# Shaping a nanobody against PtsN

Our target was PtsN, the PTS IIA-like nitrogen-regulatory protein from Ruminobacter, possibly represented here by a single domain.

Target sequence: MSHFLSELLEKDSVLSPVLCYSKKKTFEVISTAASKKVGIPTINLLKLLNDREDLGSTYIGNGFVMPHAVIPDDAKETSILLILDKPICYNVEENTFADVFLAFFLHEKTAAEHAEELELICKDLGDSIKIKQLRFIKNISTQVHVSLLRHFDSALNDEKSEKD

The binder was a nanobody of 121 residues, numbered sequentially along the chain rather than by an antibody convention.

Starting nanobody: QVQLQESGGGLVQPGGSLRLSCAASGRTISDYNASWFRQAPGKEREFVAVARVLTGRRFYADSVQGRFTVSRDDAKNTVYLQMNSLKPEDTAVYYCAISDPGGFGFLRFYWGQGTQVTVSS

The predicted pose of the binder on its target:
Amino acid sequence: MSHFLSELLEKDSVLSPVLCYSKKKTFEVISTAASKKVGIPTINLLKLLNDREDLGSTYIGNGFVMPHAVIPDDAKETSILLILDKPICYNVEENTFADVFLAFFLHEKTAAEHAEELELICKDLGDSIKIKQLRFIKNISTQVHVSLLRHFDSALNDEKSEKD
Amino acid sequence: QVQLQESGGGLVQPGGSLRLSCAASGRTISDYNASWFRQAPGKEREFVAVARVLTGRRFYADSVQGRFTVSRDDAKNTVYLQMNSLKPEDTAVYYCAISDPGGFGFLRFYWGQGTQVTVSS
């Protein structure tokens, strides 16, 4: 349980930094990386991400986005972290910009069982200075990977302490 | 403003049954995932059950599979947890929650106040 993110986010699934100029291209990059891990064609994963986005934006705040999709039970689950070199416009009408994307591709049961852990990741990274720290080190993807996983474990520990 | 109020907890003997209710106000639950969590003294809060709104699927923690049933009555704006074959290990405060229907159901959690269930002879 406490290692949920570390089991999903592999070292080579941290794409930092990446040069993309649009939300569409960014989702294509995420879907391509995820395709290699889950064994589902890129176009199918892209469609799943877009279908989820149509139900309501996965933009969290402070340039942070948590794109996600339910995948079939016979596919491998994965996570992709993408940090852009420069922010892109995410929604013109809301004047929102994004550069940090933590994507999840999970079975429906896994997502249901870990929904509280996903919420904690969302709230912690959406309002924390950790996103600013990740941007600062984004040129070194191995440092980004380690920093996020260490922060994630610390955030879970802090949450447990506050609830006690 | 969403308010969730659980009821139906209490003291029951091992092997007994209880039905928990969770009345919602301030929002209509028909557009949300509805779930139950529990917290025993000195333990972390843990997932018990969820009724997913978009797929209609229900999932249960392994420890309660086959004994507990989550359901909802959208007309009464109420979520239920039927608990059968209760064990001392089920002793906890039970919390109702609703969350965003999209995808994984981890956004916009709203929590109830909790109701105590005690399973003891």
């Amino acid at each position: 349980m406490s290692h949920f993110l570390s089991e999903l986010l592999e070292k080579d699934s941290v794409l930092s930094p990446v040069l993309c100029y649009s939300k569409k291209k960014t989702f294509e990059v995420i879907s391509t990386a995820a395709s290699k891990k889950v064994g589902i064609p890129t176009i199918n994963l892209l469609k799943l991400l877009n279908d989820r986005e149509d139900l309501g934006s996965t933009y969290i705040g402070n340039g942070f986005v948590m794109p996600h999709a339910v995948i079939p039970d016979d596919a491998k689950e994965t996570s992709i972290l993408l940090i852009l070199d420069k922010p892109i416009c995410y929604n013109v009408e809301e004047n929102t910009f994004a550069d940090v994307f933590l994507a999840f591709f999970l079975h429906e049961k896994t997502a249901a069982e870990h929904a509280e852990e996903l919420e904690l990741i969302c709230k912690d990274l959406g309002d924390s200075i950790k996103i600013k720290q990740l941007r600062f080190i984004k040129n070194i993807s191995t440092q980004v990977h380690v920093s996020l996983l260490r922060h994630f474990d610390s955030a879970l520990n802090d949450e447990k302490s506050e609830k006690d | 403003q969403v308010q969730l109020q659980e009821s139906g907890g209490g003291l029951v003997q091992p092997g007994g049954s209880l039905r928990l209710s969770c009345a919602a106000s301030g929002r209509t639950i028909s557009d949300y995932n509805a779930s139950w969590f529990r917290q025993a003294p000195g333990k972390e809060r843990e997932f018990v059950a969820v009724a997913r709104v978009l797929t209609g699927r229900r999932f249960y923690a392994d420890s309660v599979q086959g004994r507990f049933t989550v359901s909802r009555d959208d007309a009464k704006n109420t979520v239920y947890l039927q608990m059968n074959s209760l064990k001392p290990e089920d002793t906890a405060v039970y919390y109702c929650a609703i969350s965003d229907p999209g995808g994984f159901g981890f956004l916009r959690f709203y929590w109830g106040q909790g109701t105590q269930v005690t399973v003891s002879s």

The site on PtsN combined a helical stretch from Glu108 to Cys122, strand residues including His68, Ala69, Val70 and Leu106, and nearby Arg52, Leu55 and Met66. It offered both nonpolar surface and several acidic side chains. At the start, the nanobody's CDR2 faced target Glu108, while its CDR3 lay against the strands and helix.

Every structure and every effect on binding described here came from computation, not experiment. Each variant was built on the current lead and compared with it.

## 1. T55S + G102Y + F104Y

Our first variant, T55S + G102Y + F104Y, ranked far worse than the starting design. In the original binder, Thr55 of CDR2 hydrogen-bonded to target Glu108. In CDR3, Gly102 grazed target Arg52, Leu55 and His68, and Phe104 sat among target His68, Ala69, Val70, Phe104, Leu106, Ala111 and Leu118.

The swaps removed a methyl group and added a ring and hydroxyls. With no reliable placement for the variant, we could not tell which mattered, and the starting design remained the current lead.

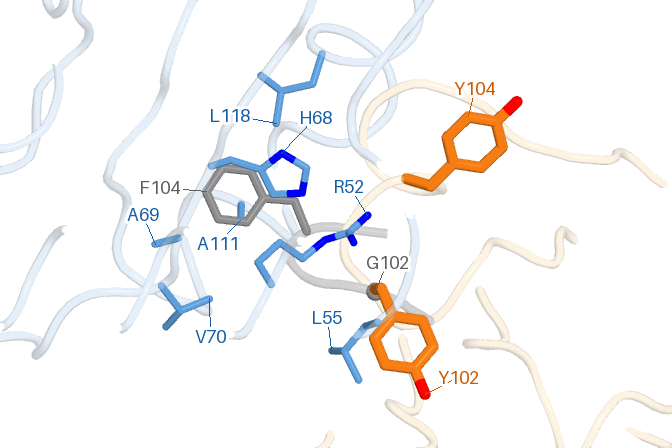
G102Y and F104Y are laid onto the earlier design's pose near target Arg52, Leu55, His68 and Val70, with old side chains gray, new ones orange and target residues blue. These views use one predicted model apiece and draw its polar contacts as dashes; the text follows the consensus of the predictions, so the two can differ.

## 2. F59Y + G103Y + F106Y

With F59Y + G103Y + F106Y, predicted binding was much weaker. The binder's Phe59, in CDR2, had rested on target Glu108, Lys109 and Ala112. Its Gly103 had brushed target Arg52, His68 and Val70, and its Phe106 had nestled against target Met66, His68, Ala115, Leu118, Glu119 and Cys122.

A tyrosine in place of glycine might have crowded the loop, but the complex was too uncertain to show that. None of these swaps was kept.

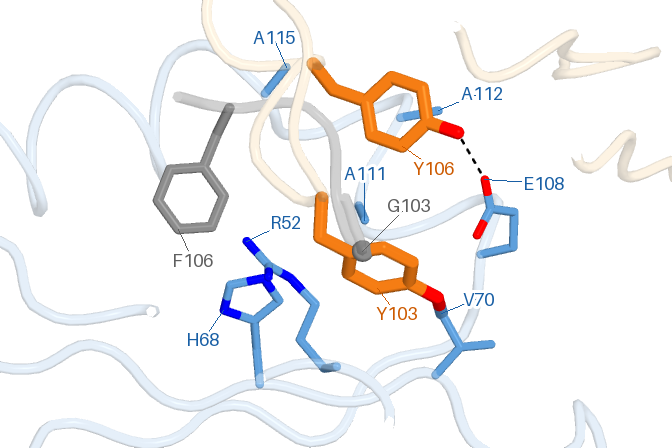
G103Y and F106Y are shown with target Arg52, His68, Val70 and Ala115.

## 3. F59I + G105I + F106A

The combination F59I + G105I + F106A was computed to be unfavorable. It removed the binder's aromatic rings at 59 and 106 and put a branched side chain at 105, where glycine had only skimmed target Ala115.

Alanine could hardly fill the space that Phe106 had occupied, so lost packing was a plausible cause. Again there was no trustworthy pose to check, and the starting design stood.

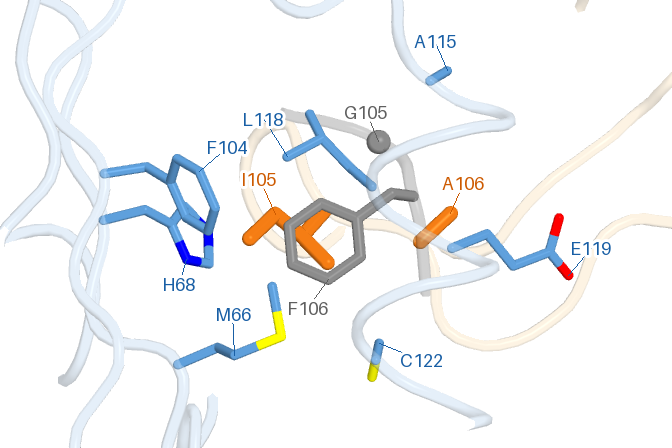
G105I and F106A appear beside target Met66, Ala115, Leu118 and Cys122.

## 4. R52I + G102Y + F104Y

Predicted affinity was higher for R52I + G102Y + F104Y. At binder position 52, in CDR2, a salt bridge to target Glu108 gave way to isoleucine packing against the same residue. The binder's Tyr102 lay on target Arg52 and Leu55, with backbone hydrogen bonds to Arg52 and His68. Its Tyr104 contacted target Val70 and Ala111 and hydrogen-bonded to Glu108.

Elsewhere, binder Val50 met target Ala112 and binder Arg57 paired with target Asp73, while binder Phe59 and Phe106 lost some packing. Both tyrosines had also been in the first variant, so their effect apparently depended on the accompanying CDR2 residues. All three swaps entered the current lead.

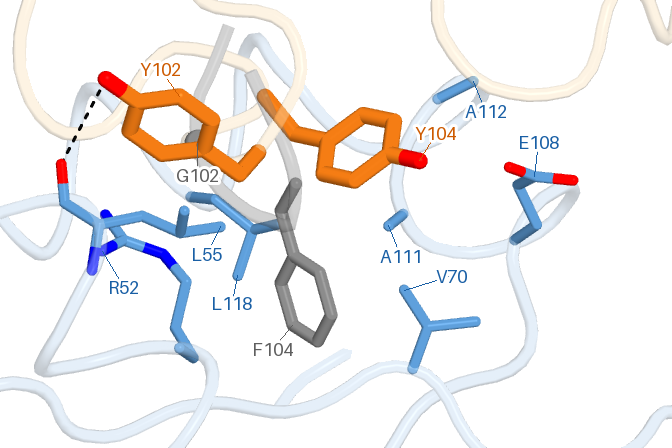
G102Y and F104Y are seen among target Arg52, Leu55, Val70, Glu108 and Ala111.

## 5. T55S + G103S + R108H

Adding T55S + G103S + R108H was expected to help. The binder's Ser55 kept the hydrogen bond to target Glu108 but gave up threonine's packing. Ser103 made only glancing contact, and binder position 108, in CDR3, had no stable partner as either arginine or histidine.

The notable change was at the binder's Tyr104, which now hydrogen-bonded to the backbone of target Ala69, Phe104 and Leu106. Perhaps the swaps let that ring settle against the strands, though none could be credited alone. This variant became the current lead.

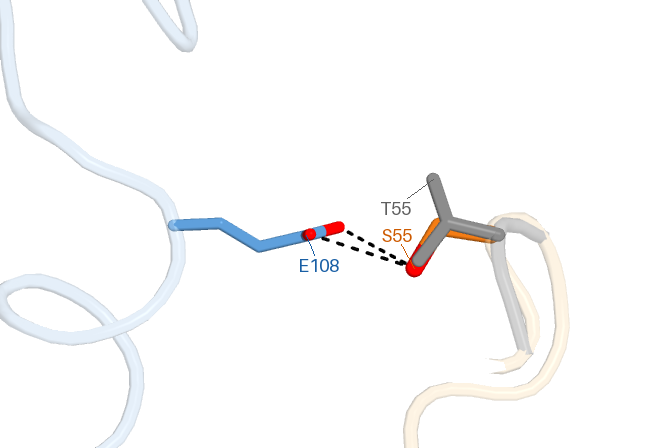
T55S is shown next to target Glu108.

## 6. S55T + Y102G + Y104F

Reverting three positions with S55T + Y102G + Y104F gave a design that ranked far worse. The binder's Thr55 regained its packing on target Glu108, but Gly102 could no longer cover target Arg52 and Leu55. Binder Phe104, lacking a hydroxyl, lost the hydrogen bonds to the target backbone, along with its contact to Leu118.

The pose also shifted, and binder Phe109 left target Ala115. The losses were spread across CDR3, and we kept the current lead.

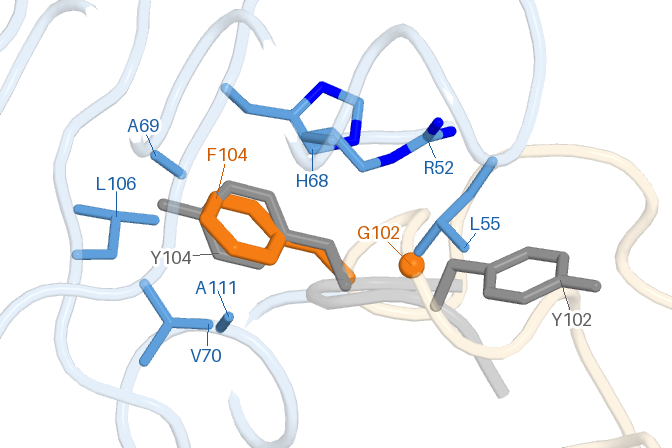
Y102G and Y104F are drawn with target Arg52, Leu55, Ala69, Val70 and Leu106.

## 7. I52V + F59T + F106D

Predicted affinity fell sharply with I52V + F59T + F106D, and the variant was dropped. It shrank the binder side chains at 52 and 59, both of which had leaned on target Glu108, and replaced the ring at 106 with a carboxylate.

That charge would have faced nonpolar target Met66 and Leu118, close to acidic Glu119. Such a mismatch seemed a likely contributor, although no dependable binding mode emerged.

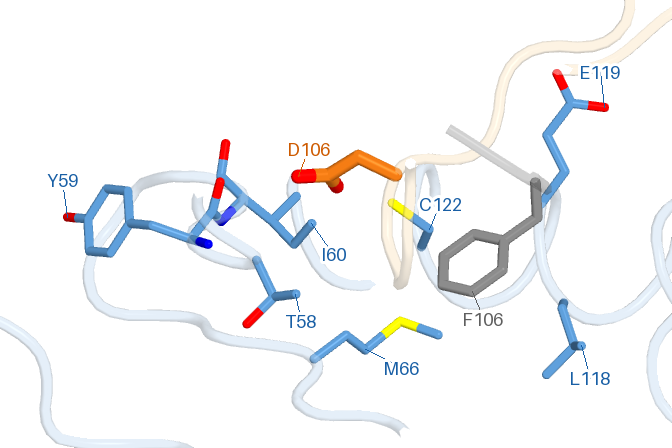
F106D is laid onto the earlier design's pose near target Ile60, Met66, Leu118, Glu119 and Cys122.

## 8. Y102G

On its own, Y102G was computed to be unfavorable. The binder's glycine made a backbone hydrogen bond to target Arg52, but the ring's packing on Arg52 and Leu55 was gone. Binder Tyr104 also lost its contact with target Ala69 and its hydrogen bonds to the backbone of target Phe104 and Leu106.

This suggested that Tyr102 both covered target surface and helped position the nearby ring. It stayed in the current lead.

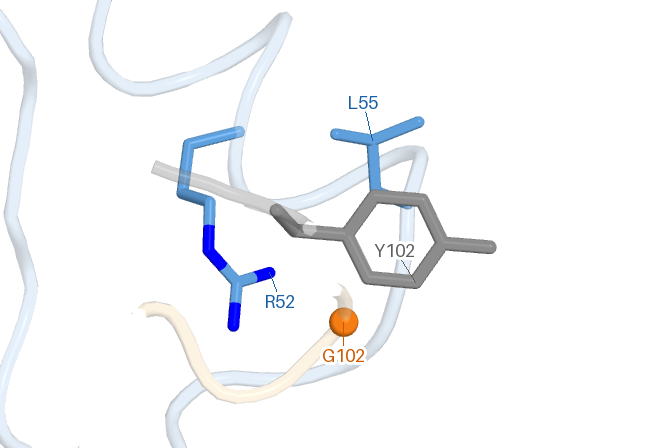
Y102G is shown against target Arg52 and Leu55.

## 9. I52R

The single reversion I52R ranked worse. The binder's Arg52 packed against target Glu108 and restored the salt bridge, yet binder Val50 lost touch with target Ala112.

An exposed ion pair often gains little, because both charges must shed water. Here it may not have repaid the lost packing, and isoleucine was retained.

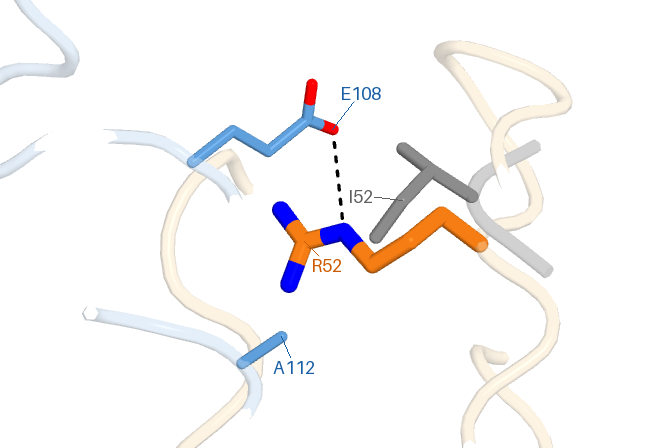
I52R is pictured with target Glu108 and Ala112.

## 10. V50I + Y104L + F106Y

For V50I + Y104L + F106Y, predicted binding was weaker. The binder's Ile50 touched target Ala112 as valine had. Its Tyr106 preserved the phenylalanine's packing and added hydrogen bonds to target His68 and the Met66 backbone.

However, binder Leu104 reached only target His68, Val70 and Ala111 and made no hydrogen bonds, while binder Ile52 came off target Glu108. The poorer fit at 104 may have outweighed the new bonds at 106. The current lead was unchanged.

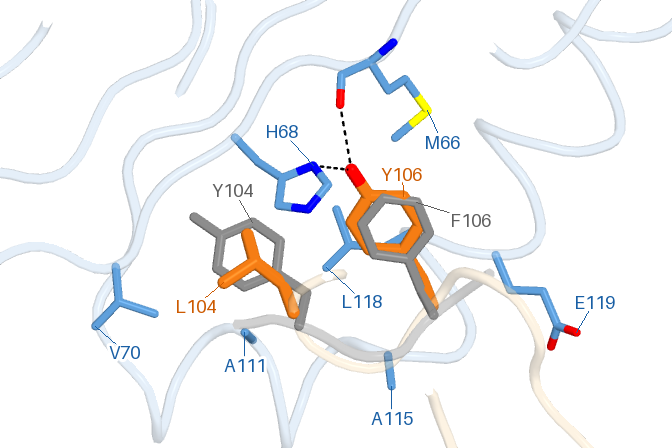
Y104L and F106Y sit among target Met66, His68, Val70, Ala111 and Leu118.

## 11. I52R + Y104F + H108G

Together, I52R + Y104F + H108G ranked about level with the current lead, which stayed in place. Binder Arg52 again bridged to target Glu108. Binder Phe104 kept all of the tyrosine's packing without its hydrogen bonds, and binder Gly108 just grazed target Glu119. Meanwhile, binder Tyr102 gained a backbone hydrogen bond to target His68, and binder Asp62 approached the like-charged target Glu113.

Since I52R alone had been expected to hurt, the other swaps apparently compensated, though the contacts did not make clear how. The hydroxyl at 104 seemed dispensable in this setting.

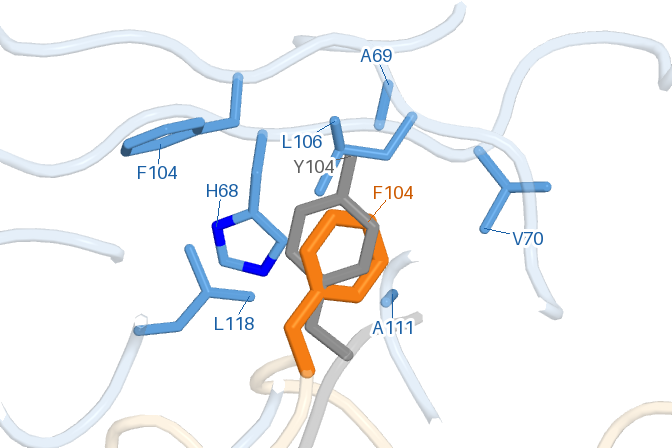
Y104F is framed by target His68, Ala69, Val70, Leu106, Ala111 and Leu118.

## 12. V50R + F59V + L107R

The variant V50R + F59V + L107R was expected to hurt greatly. It put a long, charged side chain where binder Val50 had met the small target Ala112, and it removed the ring at 59. Another arginine replaced Leu107 of CDR3, which had lightly touched target Arg52, Ile60 and Cys122.

Crowding and repulsion from target Arg52 were both conceivable, but the nanobody could not be placed with confidence. We carried nothing forward.

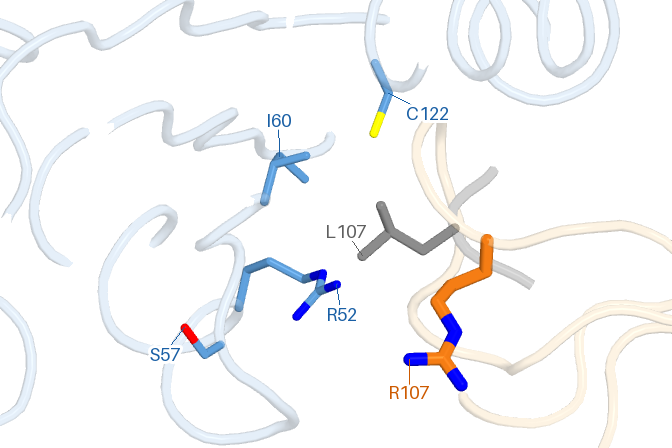
L107R is displayed near target Arg52, Ser57, Ile60 and Cys122.

## 13. F109L

With F109L, predicted affinity rose. The binder's Phe109, in CDR3, had rested on target Ala115, whereas leucine reached both Ala115 and Glu119.

A smaller, flexible side chain may have fitted the helix surface more comfortably. Phenylalanine had touched both residues in the starting design, though, so the added contact was not a full explanation. Leu109 joined the current lead.

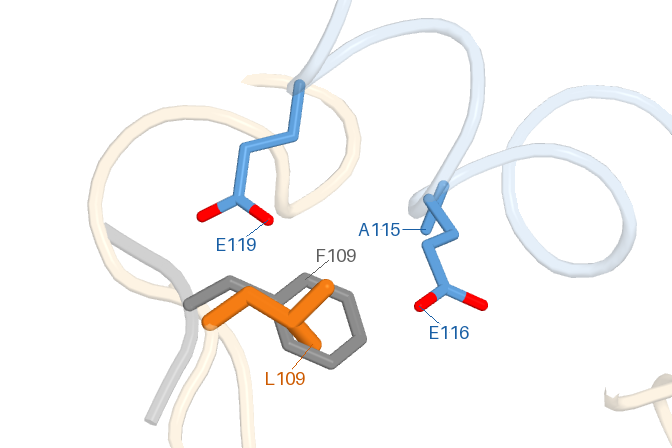
F109L lies alongside target Ala115, Glu116 and Glu119.

## 14. S103N

Predicted binding was essentially unchanged by S103N. Where the binder's serine had only brushed target Arg52 and His68, asparagine hydrogen-bonded to Arg52. Binder Tyr102 gained packing on that arginine, and binder Tyr104 gained packing and a hydrogen bond with target Glu108.

In exchange, Tyr104 lost its contact with target His68 and its bond to the Ala69 backbone, and binder Asp62 lost its salt bridge to target Lys109. Gains and losses seemed to cancel, so serine stayed.

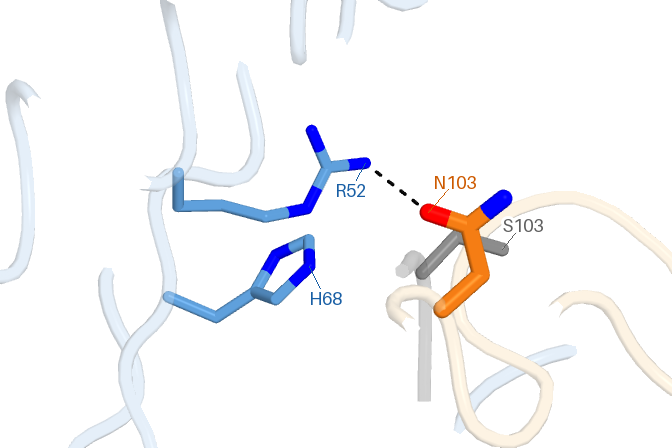
S103N is shown facing target Arg52 and His68.

## 15. Y102G + S103G + L109F

The reversions Y102G + S103G + L109F ranked worse. Binder Gly102 kept a backbone hydrogen bond to target Arg52 but lost Leu55. Gly103 made the same light contacts as serine, and Phe109 touched the same target residues as leucine.

Binder Asp100 gained a salt bridge to target Arg52, and binder Tyr104 gained packing on target Phe104, evidently without making up the difference. The result agreed with the single swaps at 102 and 109, and the current lead held.

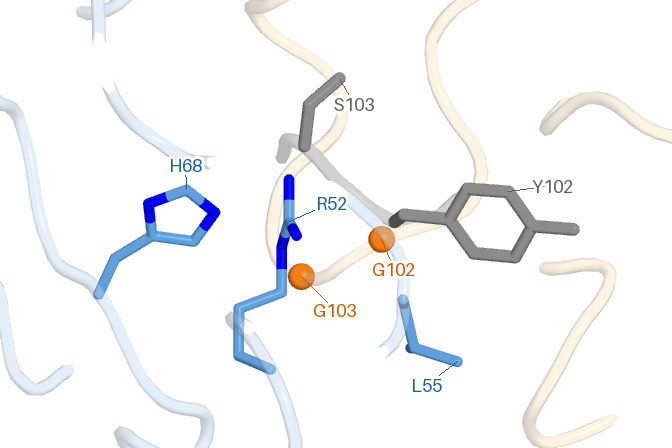
Y102G and S103G appear with target Arg52, Leu55 and His68.

## What PtsN asked of a binder

The best design overall was variant 13, carrying R52I + T55S + G102Y + G103S + F104Y + R108H + F109L. It ranked far better than the start, and its predicted interface was moderately confident.

Final nanobody: QVQLQESGGGLVQPGGSLRLSCAASGRTISDYNASWFRQAPGKEREFVAVAIVLSGRRFYADSVQGRFTVSRDDAKNTVYLQMNSLKPEDTAVYYCAISDPYSYGFLHLYWGQGTQVTVSS

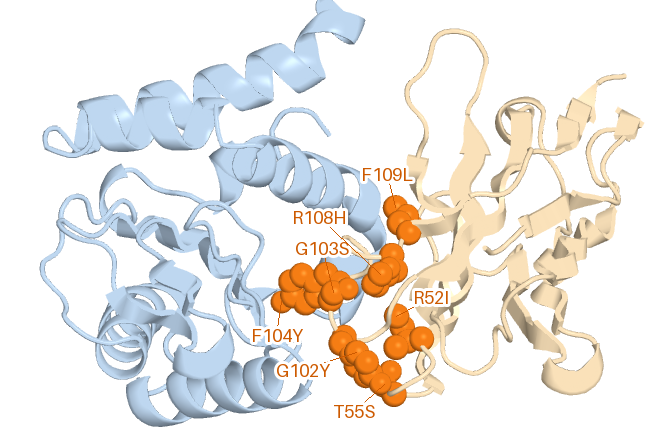
The whole final complex is shown with the target pale blue, the binder pale orange and the side chains that differ from the start as orange spheres.

The predictions favored a CDR3 rich in aromatic rings. Binder Tyr102 covered target Leu55, and a ring at 104 filled the space around target Val70, Leu106 and Ala111, with tyrosine also able to bond to the strand backbone. Binder Phe106 lay against target Met66, Leu118 and Cys122, while leucine was preferred at 109, beside target Ala115 and Glu119.

In CDR2, the favored design had compact, nonpolar Val50 and Ile52, with Ser55, Arg57 and Phe59 gathered around target Glu108. The binder's framework residues Arg45, Phe47, Asp62 and Trp111 supplied further contacts along the helix, but were never varied.

The clearest thing to avoid was glycine at binder position 102. The predictions also disfavored variants that lost the ring at 104 or 106, altered Phe59, or put charge at 50, 106 or 107, although those swaps were only tried in combination. An extra salt bridge or hydrogen bond did not reliably raise predicted affinity when it came at the cost of neighboring contacts.